Nanobody swaps against a Pseudomonas DUF1330 domain-containing protein

The target, a DUF1330 domain-containing protein from Pseudomonas: MKLNVISEAHQPSPVSAVVLDGRVSQPMFGELDVRRLQLSPAVDGQPGVQVTGVKQDLARWAEVQGPTMLVAFQFQAPDASDNADALARYVADREPALTRHGGRVVISAVTERGEQWSFDGFEIIEFPSADTVGQLMQDPDYRNRTAASSAVFGGAFAMAPIQAA
The binder at the start, a nanobody of 122 residues: QVQLQESGGGSVQPGGSLTLSCAASGYLENLFLVGWFRQAPGKENEGVAAILGFNGATTYADSVKGRFTISRDNAKDTVYLRMNSLKPEDTAIYYCASDSFNFYNPEGYKYWGQGTQVTVSS

A model of the two together, with the target as the first chain:
Amino acid sequence: MKLNVISEAHQPSPVSAVVLDGRVSQPMFGELDVRRLQLSPAVDGQPGVQVTGVKQDLARWAEVQGPTMLVAFQFQAPDASDNADALARYVADREPALTRHGGRVVISAVTERGEQWSFDGFEIIEFPSADTVGQLMQDPDYRNRTAASSAVFGGAFAMAPIQAA
Amino acid sequence: QVQLQESGGGSVQPGGSLTLSCAASGYLENLFLVGWFRQAPGKENEGVAAILGFNGATTYADSVKGRFTISRDNAKDTVYLRMNSLKPEDTAIYYCASDSFNFYNPEGYKYWGQGTQVTVSS
């Protein structure tokens, strides 16, 4: 899939066949100069950042009712060949605690960096309420399960609200 | 319950350096986010820097980027704010705060320290 990134300084031509279209609000943590994200199937000649999903349920995007969070991140070792597997392990390790708190993954993905996209990956996660993010992160079960696999992170990290455009 | 206690404030000349400490009364790793805030006279409380507990990621206000460094020492349950190239406009009471997910919204933080004064003047 391809990620089309729209910011104040970059407004690319419209793309067709968008399967996820999200407006991004002001970040809650970190730096993220992104106003809108669009995911579309990869077709020849289509611009955008290469995206490889490690977990996705894109049909859920149309059904989101609660607060939805965009999380963008850089890996500790961006050139490591096992980064996609390491992210998948983190996502799997987190899943029991995330589910217990009512969180639902729309997508977790690895990306290539680009001119308007400096991250190695991103997630879009629906939560029941704004407080649930903190409640999950403070859960000892979450921390214990992800203690080793969270080592995949270590670069820039940003979080912002995102909602259907 | 987590108690936070700041230390290391004081007076310095412009261009000087200070390091603030925030000692947590429990395991620092159990806190989602520890942030430094500051409030100058007649101004609103503003976020300065924050560090995430689970992965060590950091963020900074634009006004301090490149001059301030936040770090943590989990063995000592302490978060540090190293402040270099201090300017008169950095004069404020500095607070550490914890247990929020929004660095930019001080009202969301559950635990606060008492504050430490930093004064930058000739």
């Amino acid at each position: 899939m391809k990620l089309n990134v729209i910011s104040e300084a970059h407004q690319p031509s419209p793309v067709s066949a968008v399967v996820l279209d999200g407006r991004v609000s002001q970040p809650m943590f970190g730096e993220l100069d992104v106003r809108r994200l669009q995911l579309s199937p990869a077709v020849d000649g289509q611009p955008g950042v290469q995206v490889t999903g490690v977990k996705q349920d894109l049909a859920r995007w149309a059904e989101v009712q609660g607060p939805t969070m965009l999380v963008a991140f850089q890996f500790q070792a961006p050139d490591a060949s096992d980064n996609a597997d390491a992210l998948a392990r983190y996502v799997a390790d987190r899943e029991p605690a995330l589910t217990r708190h009512g969180g639902r993954v729309v997508i977790s993905a690895v990306t290539e960096r680009g001119e308007q996209w400096s991250f190695d990956g991103f997630e879009i996660i629906e939560f029941p309420s704004a407080d649930t993010v903190g409640q999950l992160m403070q859960d000892p079960d979450y921390r214990n399960r992800t203690a080793a696999s969270s080592a995949v992170f270590g670069g820039a990290f940003a979080m912002a609200p995102i909602q259907a455009a | 319950q987590v108690q936070l206690q700041e230390s290391g404030g004081g007076s310095v000349q412009p261009g000087g350096s200070l390091t603030l400490s925030c000692a947590a009364s429990g395991y620092l790793e159990n806190l989602f986010l520890v942030g430094w805030f500051r409030q100058a006279p007649g101004k609103e409380n503003e976020g300065v820097a924050a560090i995430l507990g689970f992965n060590g990621a950091t963020t900074y206000a634009d006004s301090v980027k490149g001059r301030f460094t936040i770090s943590r020492d989990n063995a000592k349950d302490t978060v540090y704010l190293r402040m270099n190239s201090l300017k008169p406009e950095d004069t404020a009471i500095y607070y550490c705060a914890s247990d929020s997910f929004n660095f930019y919204n001080p009202e969301g933080y559950k635990y606060w320290g008492q504050g430490t004064q930093v004064t930058v003047s000739s």

Which part of the target does the nanobody face? A largely greasy surface with a few charges. Target loops supply P27, M28, F29, G30, E31 and F153, strands supply F157 and M159, and helices supply A130, V133, G134, M137, Q138, Y142, R143 and S150. In the starting model, binder L33, L52, A57 and T59 lie against target F29, while F103 pairs backbone to backbone with target M28. Binder K65 forms a salt bridge with target E31, and N30 hydrogen-bonds to target R143. Numbers count along each chain as shown.

How firm is any of this? Structures and binding changes alike are computed, and no measurement has confirmed them.

The first variant is L33M/G53I/N55F. In the binder's CDR1, L33 rests on target F29. In CDR2, G53 has no steady contact and N55 only grazes target F153 and F157. Would these swaps tighten or loosen the grip on the target?

Prediction: Tighten it, so this becomes the running best. F55 now lies against target M137, F153 and F157, while M33 keeps F29 and I53 still touches nothing steadily. An aromatic ring probably suits this greasy pocket better than polar asparagine, though the three swaps are not separated.

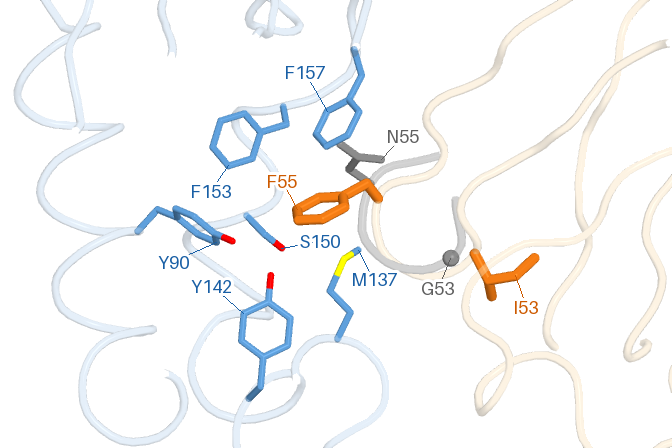
N55F and G53I near target residues Y90, M137, Y142, S150, F153 and F157, with old side chains gray, new ones orange and the target's blue. Dashes in these pictures mark polar contacts in a single prediction; only those that persist from model to model count as bonds in the text.

Next comes A50L/F54Y, both in CDR2. A50 just brushes target F29, and F54 sits against target Y142, R143 and S150. Might this variant be expected to bind the target more poorly?

Prediction: Yes, poorer binding is expected, and the running best stays. Y54 keeps its neighbors and adds hydrogen bonds to target T146 and S150, while L50 now rests on F29. These apparent gains don't explain the result.

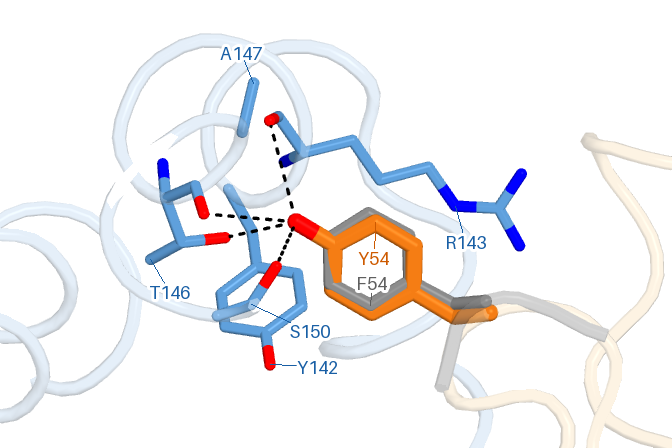
F54Y beside target residues Y142, R143, T146, A147 and S150.

F101I/Y109W changes CDR3. F101 leans on target D131, and Y109 has no steady contact. I would appreciate it if you could let me know whether this variant tends to improve or spoil binding to the target.

Prediction: It tends to improve it, and both swaps carry forward. I101 settles against target M28 and A130, whereas W109 still touches nothing steadily. A greasy side chain probably gains more from those two residues than from charged D131, but the pair was tried together.

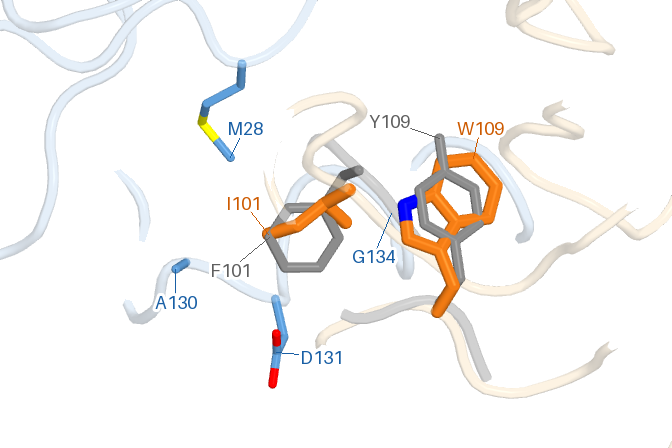
F101I and Y109W, with target residues M28, A130, D131 and G134 drawn.

A50T/A57E returns to CDR2. A50 grazes target F29, and A57 nestles against F29 and F157. Characterise the binding outcome.

Prediction: Severely impaired binding, so the running best is unchanged. The model finds no dependable placement for the variant. Glutamate's charge is probably unwelcome between two aromatic residues, though A50T may share the blame.

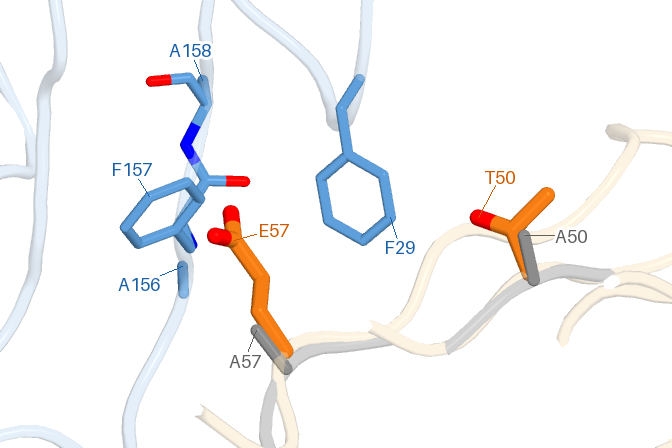
A57E and A50T, laid onto the earlier design's pose, near target residues F29, A156, F157 and A158.

A50Y/A57E pairs the same glutamate, at the spot touching target F29 and F157, with a bulky tyrosine where A50 skims F29. Does it weaken binding?

Prediction: Yes, by a large margin, and the running best holds. Again no trustworthy pose emerges. The repeated charge at 57 is a likely contributor, but neither variant tests it alone.

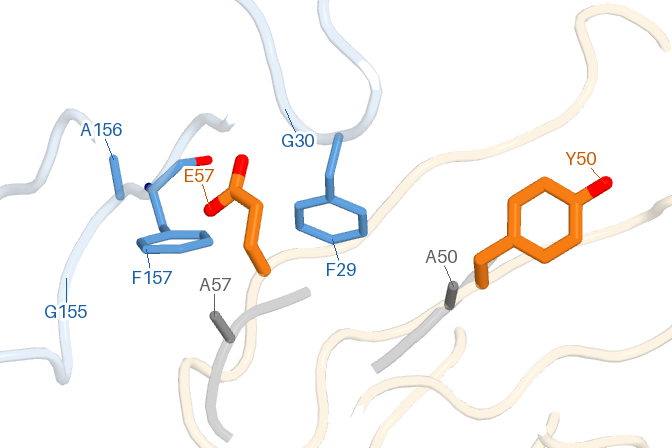
A57E and A50Y around target residues F29, G30, G155, A156 and F157.

A50W/I101L puts a large ring at position 50, where alanine lightly meets target F29, and reshapes I101, which rests on target M28 and A130. Would you please tell me where this variant stands relative to the running best in terms of binding the target?

Prediction: Far behind it, so neither swap is kept. W50 still only skims F29, and L101 loses both former partners, making slight contact with D131 and G134 instead. Leucine's different shape may fit less well here, but tryptophan's bulk could equally be responsible.

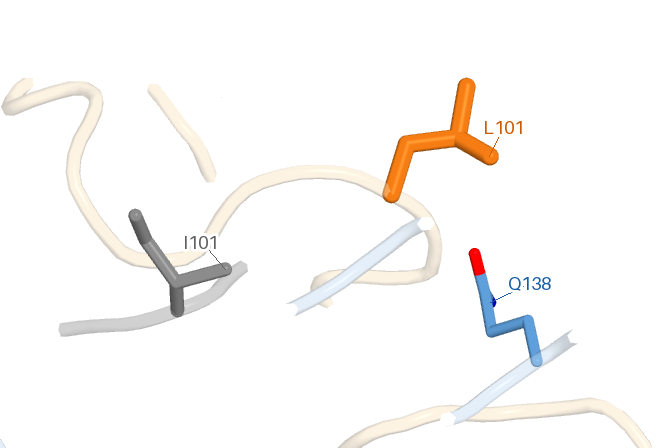
I101L beside target residue Q138, with the old binder laid onto the new pose.

F32Q/L52H makes two greasy positions polar. In CDR1, F32 meets target V133, G134, M137 and Q138; in CDR2, L52 meets F29 and F157. Would this tighten or loosen the grip on the target?

Prediction: Loosen it greatly; the running best remains. Q32 keeps only G134 and Q138, and H52 keeps only F29. A new hydrogen bond from D99 to Q138 doesn't make up for this. Polar side chains probably give up favorable greasy contact.

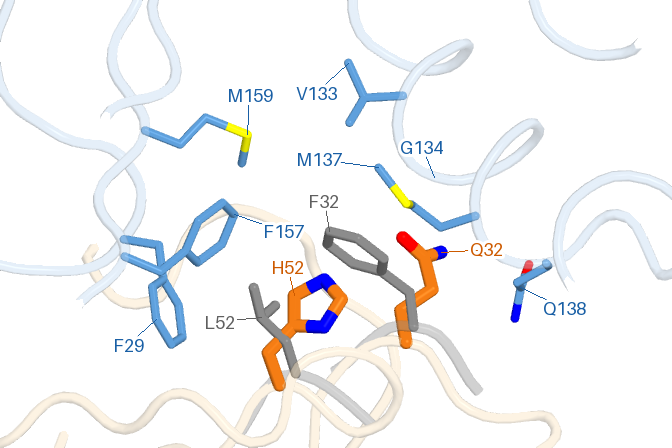
F32Q and L52H, with target residues F29, V133, G134, M137, Q138, F157 and M159.

T59E/F103Y touches CDR2 and CDR3. T59 rests on target F29, and F103 pairs through its backbone with target M28. Might the variant be expected to bind the target more poorly?

Prediction: Yes, poorer binding is expected, and the running best stands. Y103 keeps the backbone pairing. E59 reaches F29 and G30 but comes close to target E31, so repulsion between two negative charges is a plausible cause.

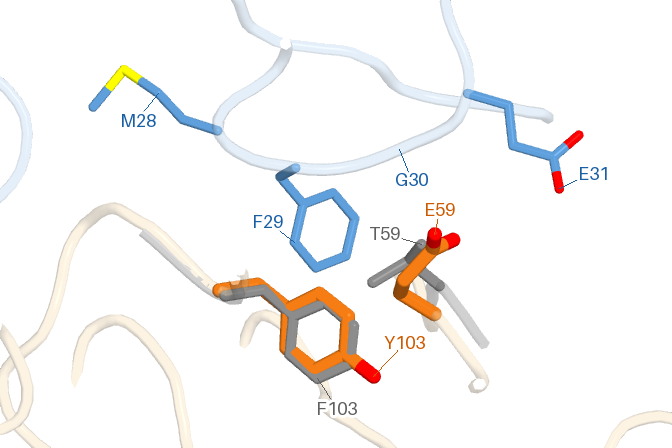
T59E and F103Y near target residues M28, F29, G30 and E31.

A57V/I101R enlarges A57, which sits against target F29 and F157, and puts a positive charge at I101, which sits against target M28 and A130. I would appreciate it if you could let me know whether this tends to improve or spoil binding.

Prediction: It tends to spoil it badly, and the running best is retained. No reliable pose is found. Arginine's charge probably suits the greasy spot at 101 poorly, while valine's added bulk may also matter.

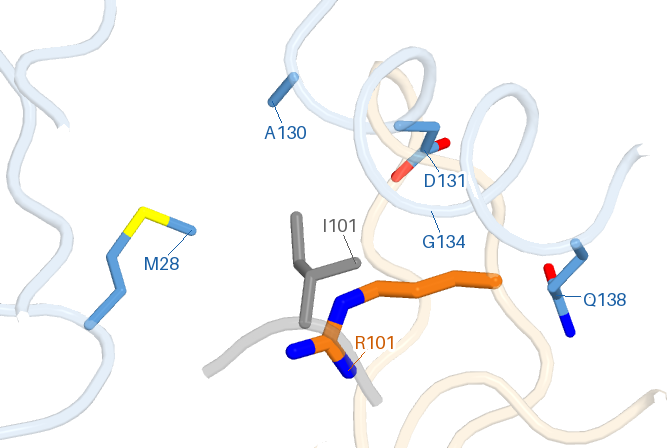
I101R, laid onto the earlier design's pose, with target residues M28, A130, D131, G134 and Q138.

L31T/F32L/D99S alters CDR1 and CDR3. L31 and D99 each graze target Q138, while F32 covers target V133, G134, M137 and Q138. Characterise the binding outcome.

Prediction: Strongly impaired binding; the running best is untouched. L32 keeps only M137, T31 still grazes Q138, and S99 has no steady contact. N30 also loses its hydrogen bond to R143. Leucine is greasy but lacks the broad ring, a likely part of the loss.

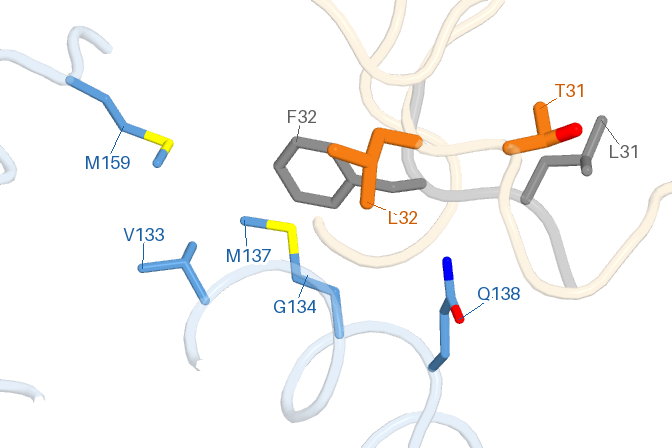
F32L and L31T beside target residues V133, G134, M137, Q138 and M159.

T58I/T59Q/Y104L spans CDR2 and CDR3. T58 skims target F29 and T59 rests on it. Y104 covers target P27 and M28, and its side chain hydrogen-bonds to the backbone of G30. Does this variant weaken binding?

Prediction: Yes, heavily, and the running best is kept. The model gives no dependable pose. Leucine cannot make tyrosine's hydrogen bond, which may contribute, but three swaps are mixed here.

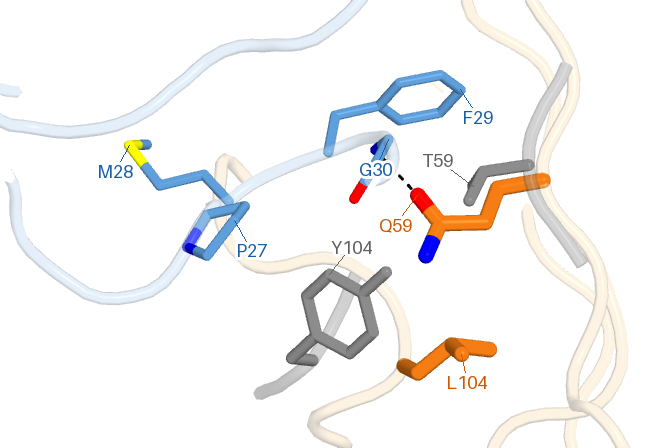
Y104L and T59Q around target residues P27, M28, F29 and G30.

N30D/F55N/I101F revisits three positions. N30 hydrogen-bonds to target R143 and, through its backbone, to Q138. F55 covers target M137, F153 and F157, and I101 covers M28 and A130. Would you please tell me where the variant stands relative to the running best?

Prediction: Behind it, so all three swaps are dropped. D30 gains a salt bridge with R143, and F101 meets M28, V133 and G134, but N55 keeps only F153. Losing the greasy ring at 55 probably outweighs the new charge pairing.

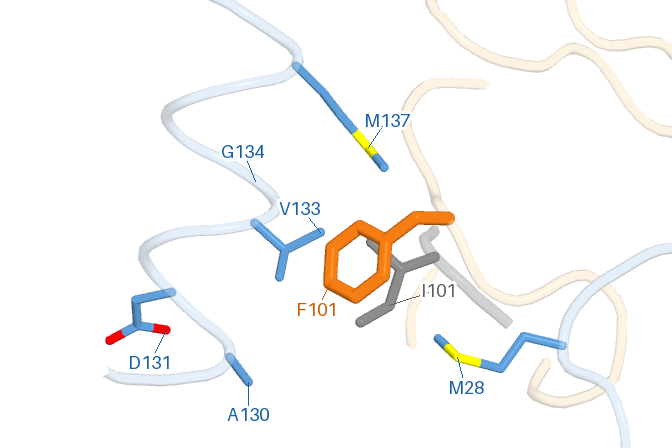
I101F, with target residues M28, A130, D131, V133, G134 and M137.

N102H/Y104S changes two CDR3 neighbors. N102 lies on target M28; Y104 lies on P27 and M28 and hydrogen-bonds to the backbone of G30. Would these swaps tighten or loosen the grip?

Prediction: Loosen it, leaving the running best in place. H102 stays on M28, but S104 has no steady contact. Serine is probably too small to replace tyrosine's ring and reach.

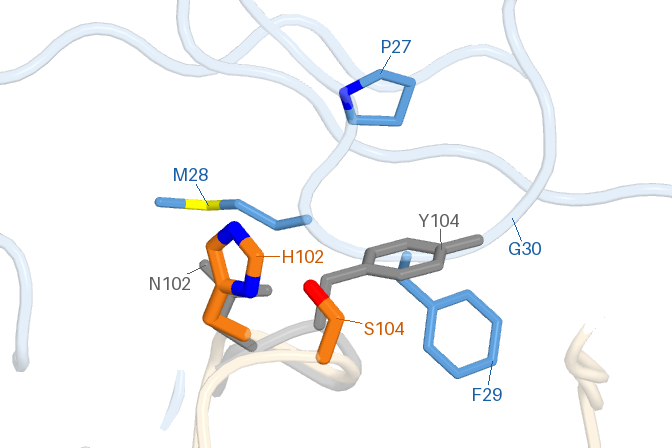
Y104S and N102H near target residues P27, M28, F29 and G30.

F32G/A50D/L52Q strips down the middle of the interface. F32 meets target V133, G134, M137 and Q138, A50 brushes F29, and L52 meets F29 and F157. Might this variant be expected to bind more poorly?

Prediction: Yes, poorer binding is expected, and the running best survives. The binder adopts a different pose: G32 only grazes Q26, P27 and M28, D50 touches nothing steadily, and Q52 lies on M28. Removing greasy side chains probably undermines the original placement.

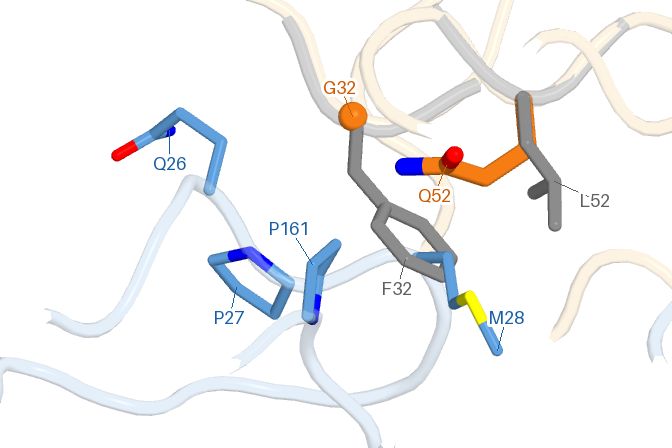
F32G and L52Q beside target residues Q26, P27, M28 and P161, with the old binder laid onto the new pose.

N30G/N105D pairs a CDR1 swap with a CDR3 one. N30 hydrogen-bonds to target R143 and, by its backbone, to Q138; N105 has no steady contact. I would appreciate it if you could let me know whether this tends to improve or spoil binding.

Prediction: It tends to improve it, and the variant becomes the running best. G30 merely grazes Q138 and R143, and D105 still touches nothing steadily. The contacts don't explain the gain.

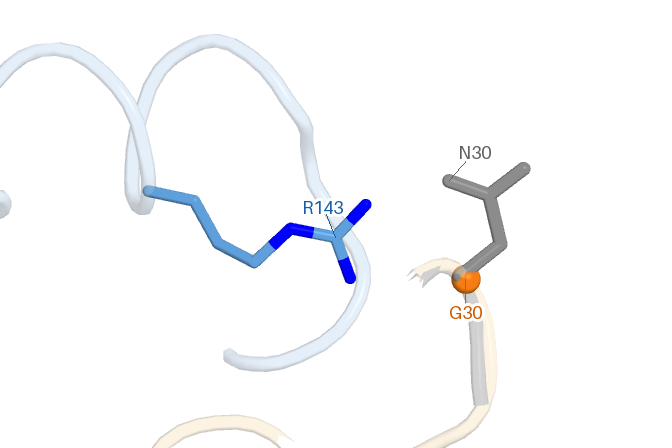
N30G beside target residue R143.

G30Y/L52Y/F55L reworks CDR1 and CDR2. G30 grazes target Q138 and R143, L52 rests on F29 and F157, and F55 rests on M137, F153 and F157. Characterise the binding outcome.

Prediction: Markedly impaired binding, so the running best stays. Y30 still only grazes its neighbors and Y52 keeps both of its own, but L55 loses M137. Losing the aromatic ring at 55 may contribute, though such modest contact changes hardly account for so large a drop.

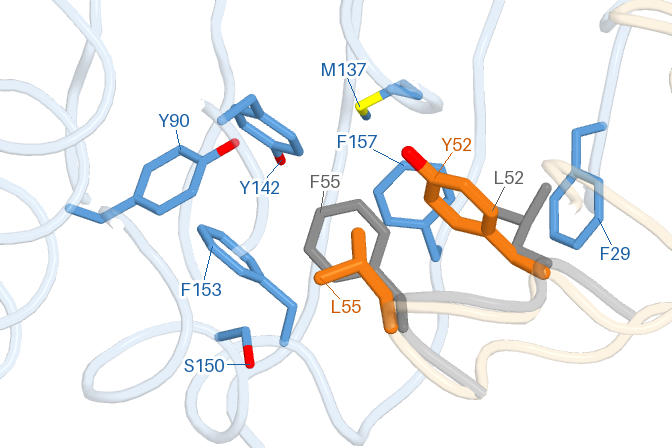
F55L and L52Y, with target residues F29, Y90, M137, Y142, S150, F153 and F157.

Which design finishes ahead? The N30G/N105D variant, which also carries L33M, G53I, N55F, F101I and Y109W, is predicted to bind far better than the start.

The overall best: QVQLQESGGGSVQPGGSLTLSCAASGYLEGLFMVGWFRQAPGKENEGVAAILIFFGATTYADSVKGRFTISRDNAKDTVYLRMNSLKPEDTAIYYCASDSINFYDPEGWKYWGQGTQVTVSS

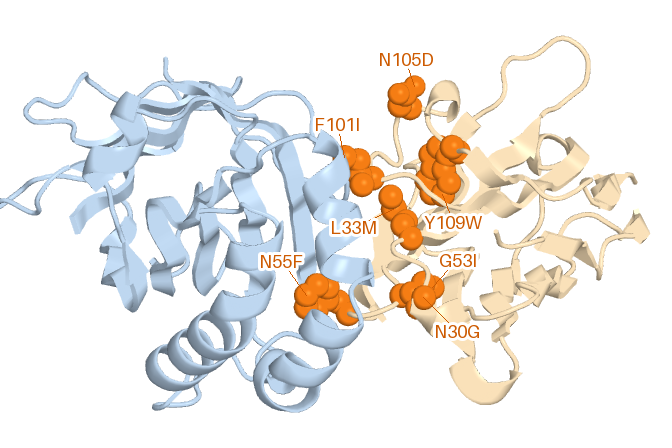
The whole final complex, target pale blue and binder pale orange, with side chains that differ from the start as orange spheres.

What does this target want from a binder? The predictions favor greasy side chains facing its greasy surface: F32 and F55 around target M137, L52 and M33 on F29, and I101 on M28 and A130. Every replacement tried for F32, L52 or I101 falls behind, as does returning F55 to asparagine or making it leucine, although always alongside other swaps. Y104 appears to matter for both its ring and its hydrogen bond to G30.

What is best avoided? The predictions disfavor replacing small A57, whether with glutamate or valine, and none of the five replacements for A50 helps. T59 also looks best left alone, particularly since an acid there would approach target E31. At position 30, glycine is favored over asparagine, aspartate and tyrosine, for reasons the contacts leave open. The salt bridge from K65 to E31 and the backbone pairing of F103 with M28 persist in the final model and seem worth preserving, though K65 was never varied.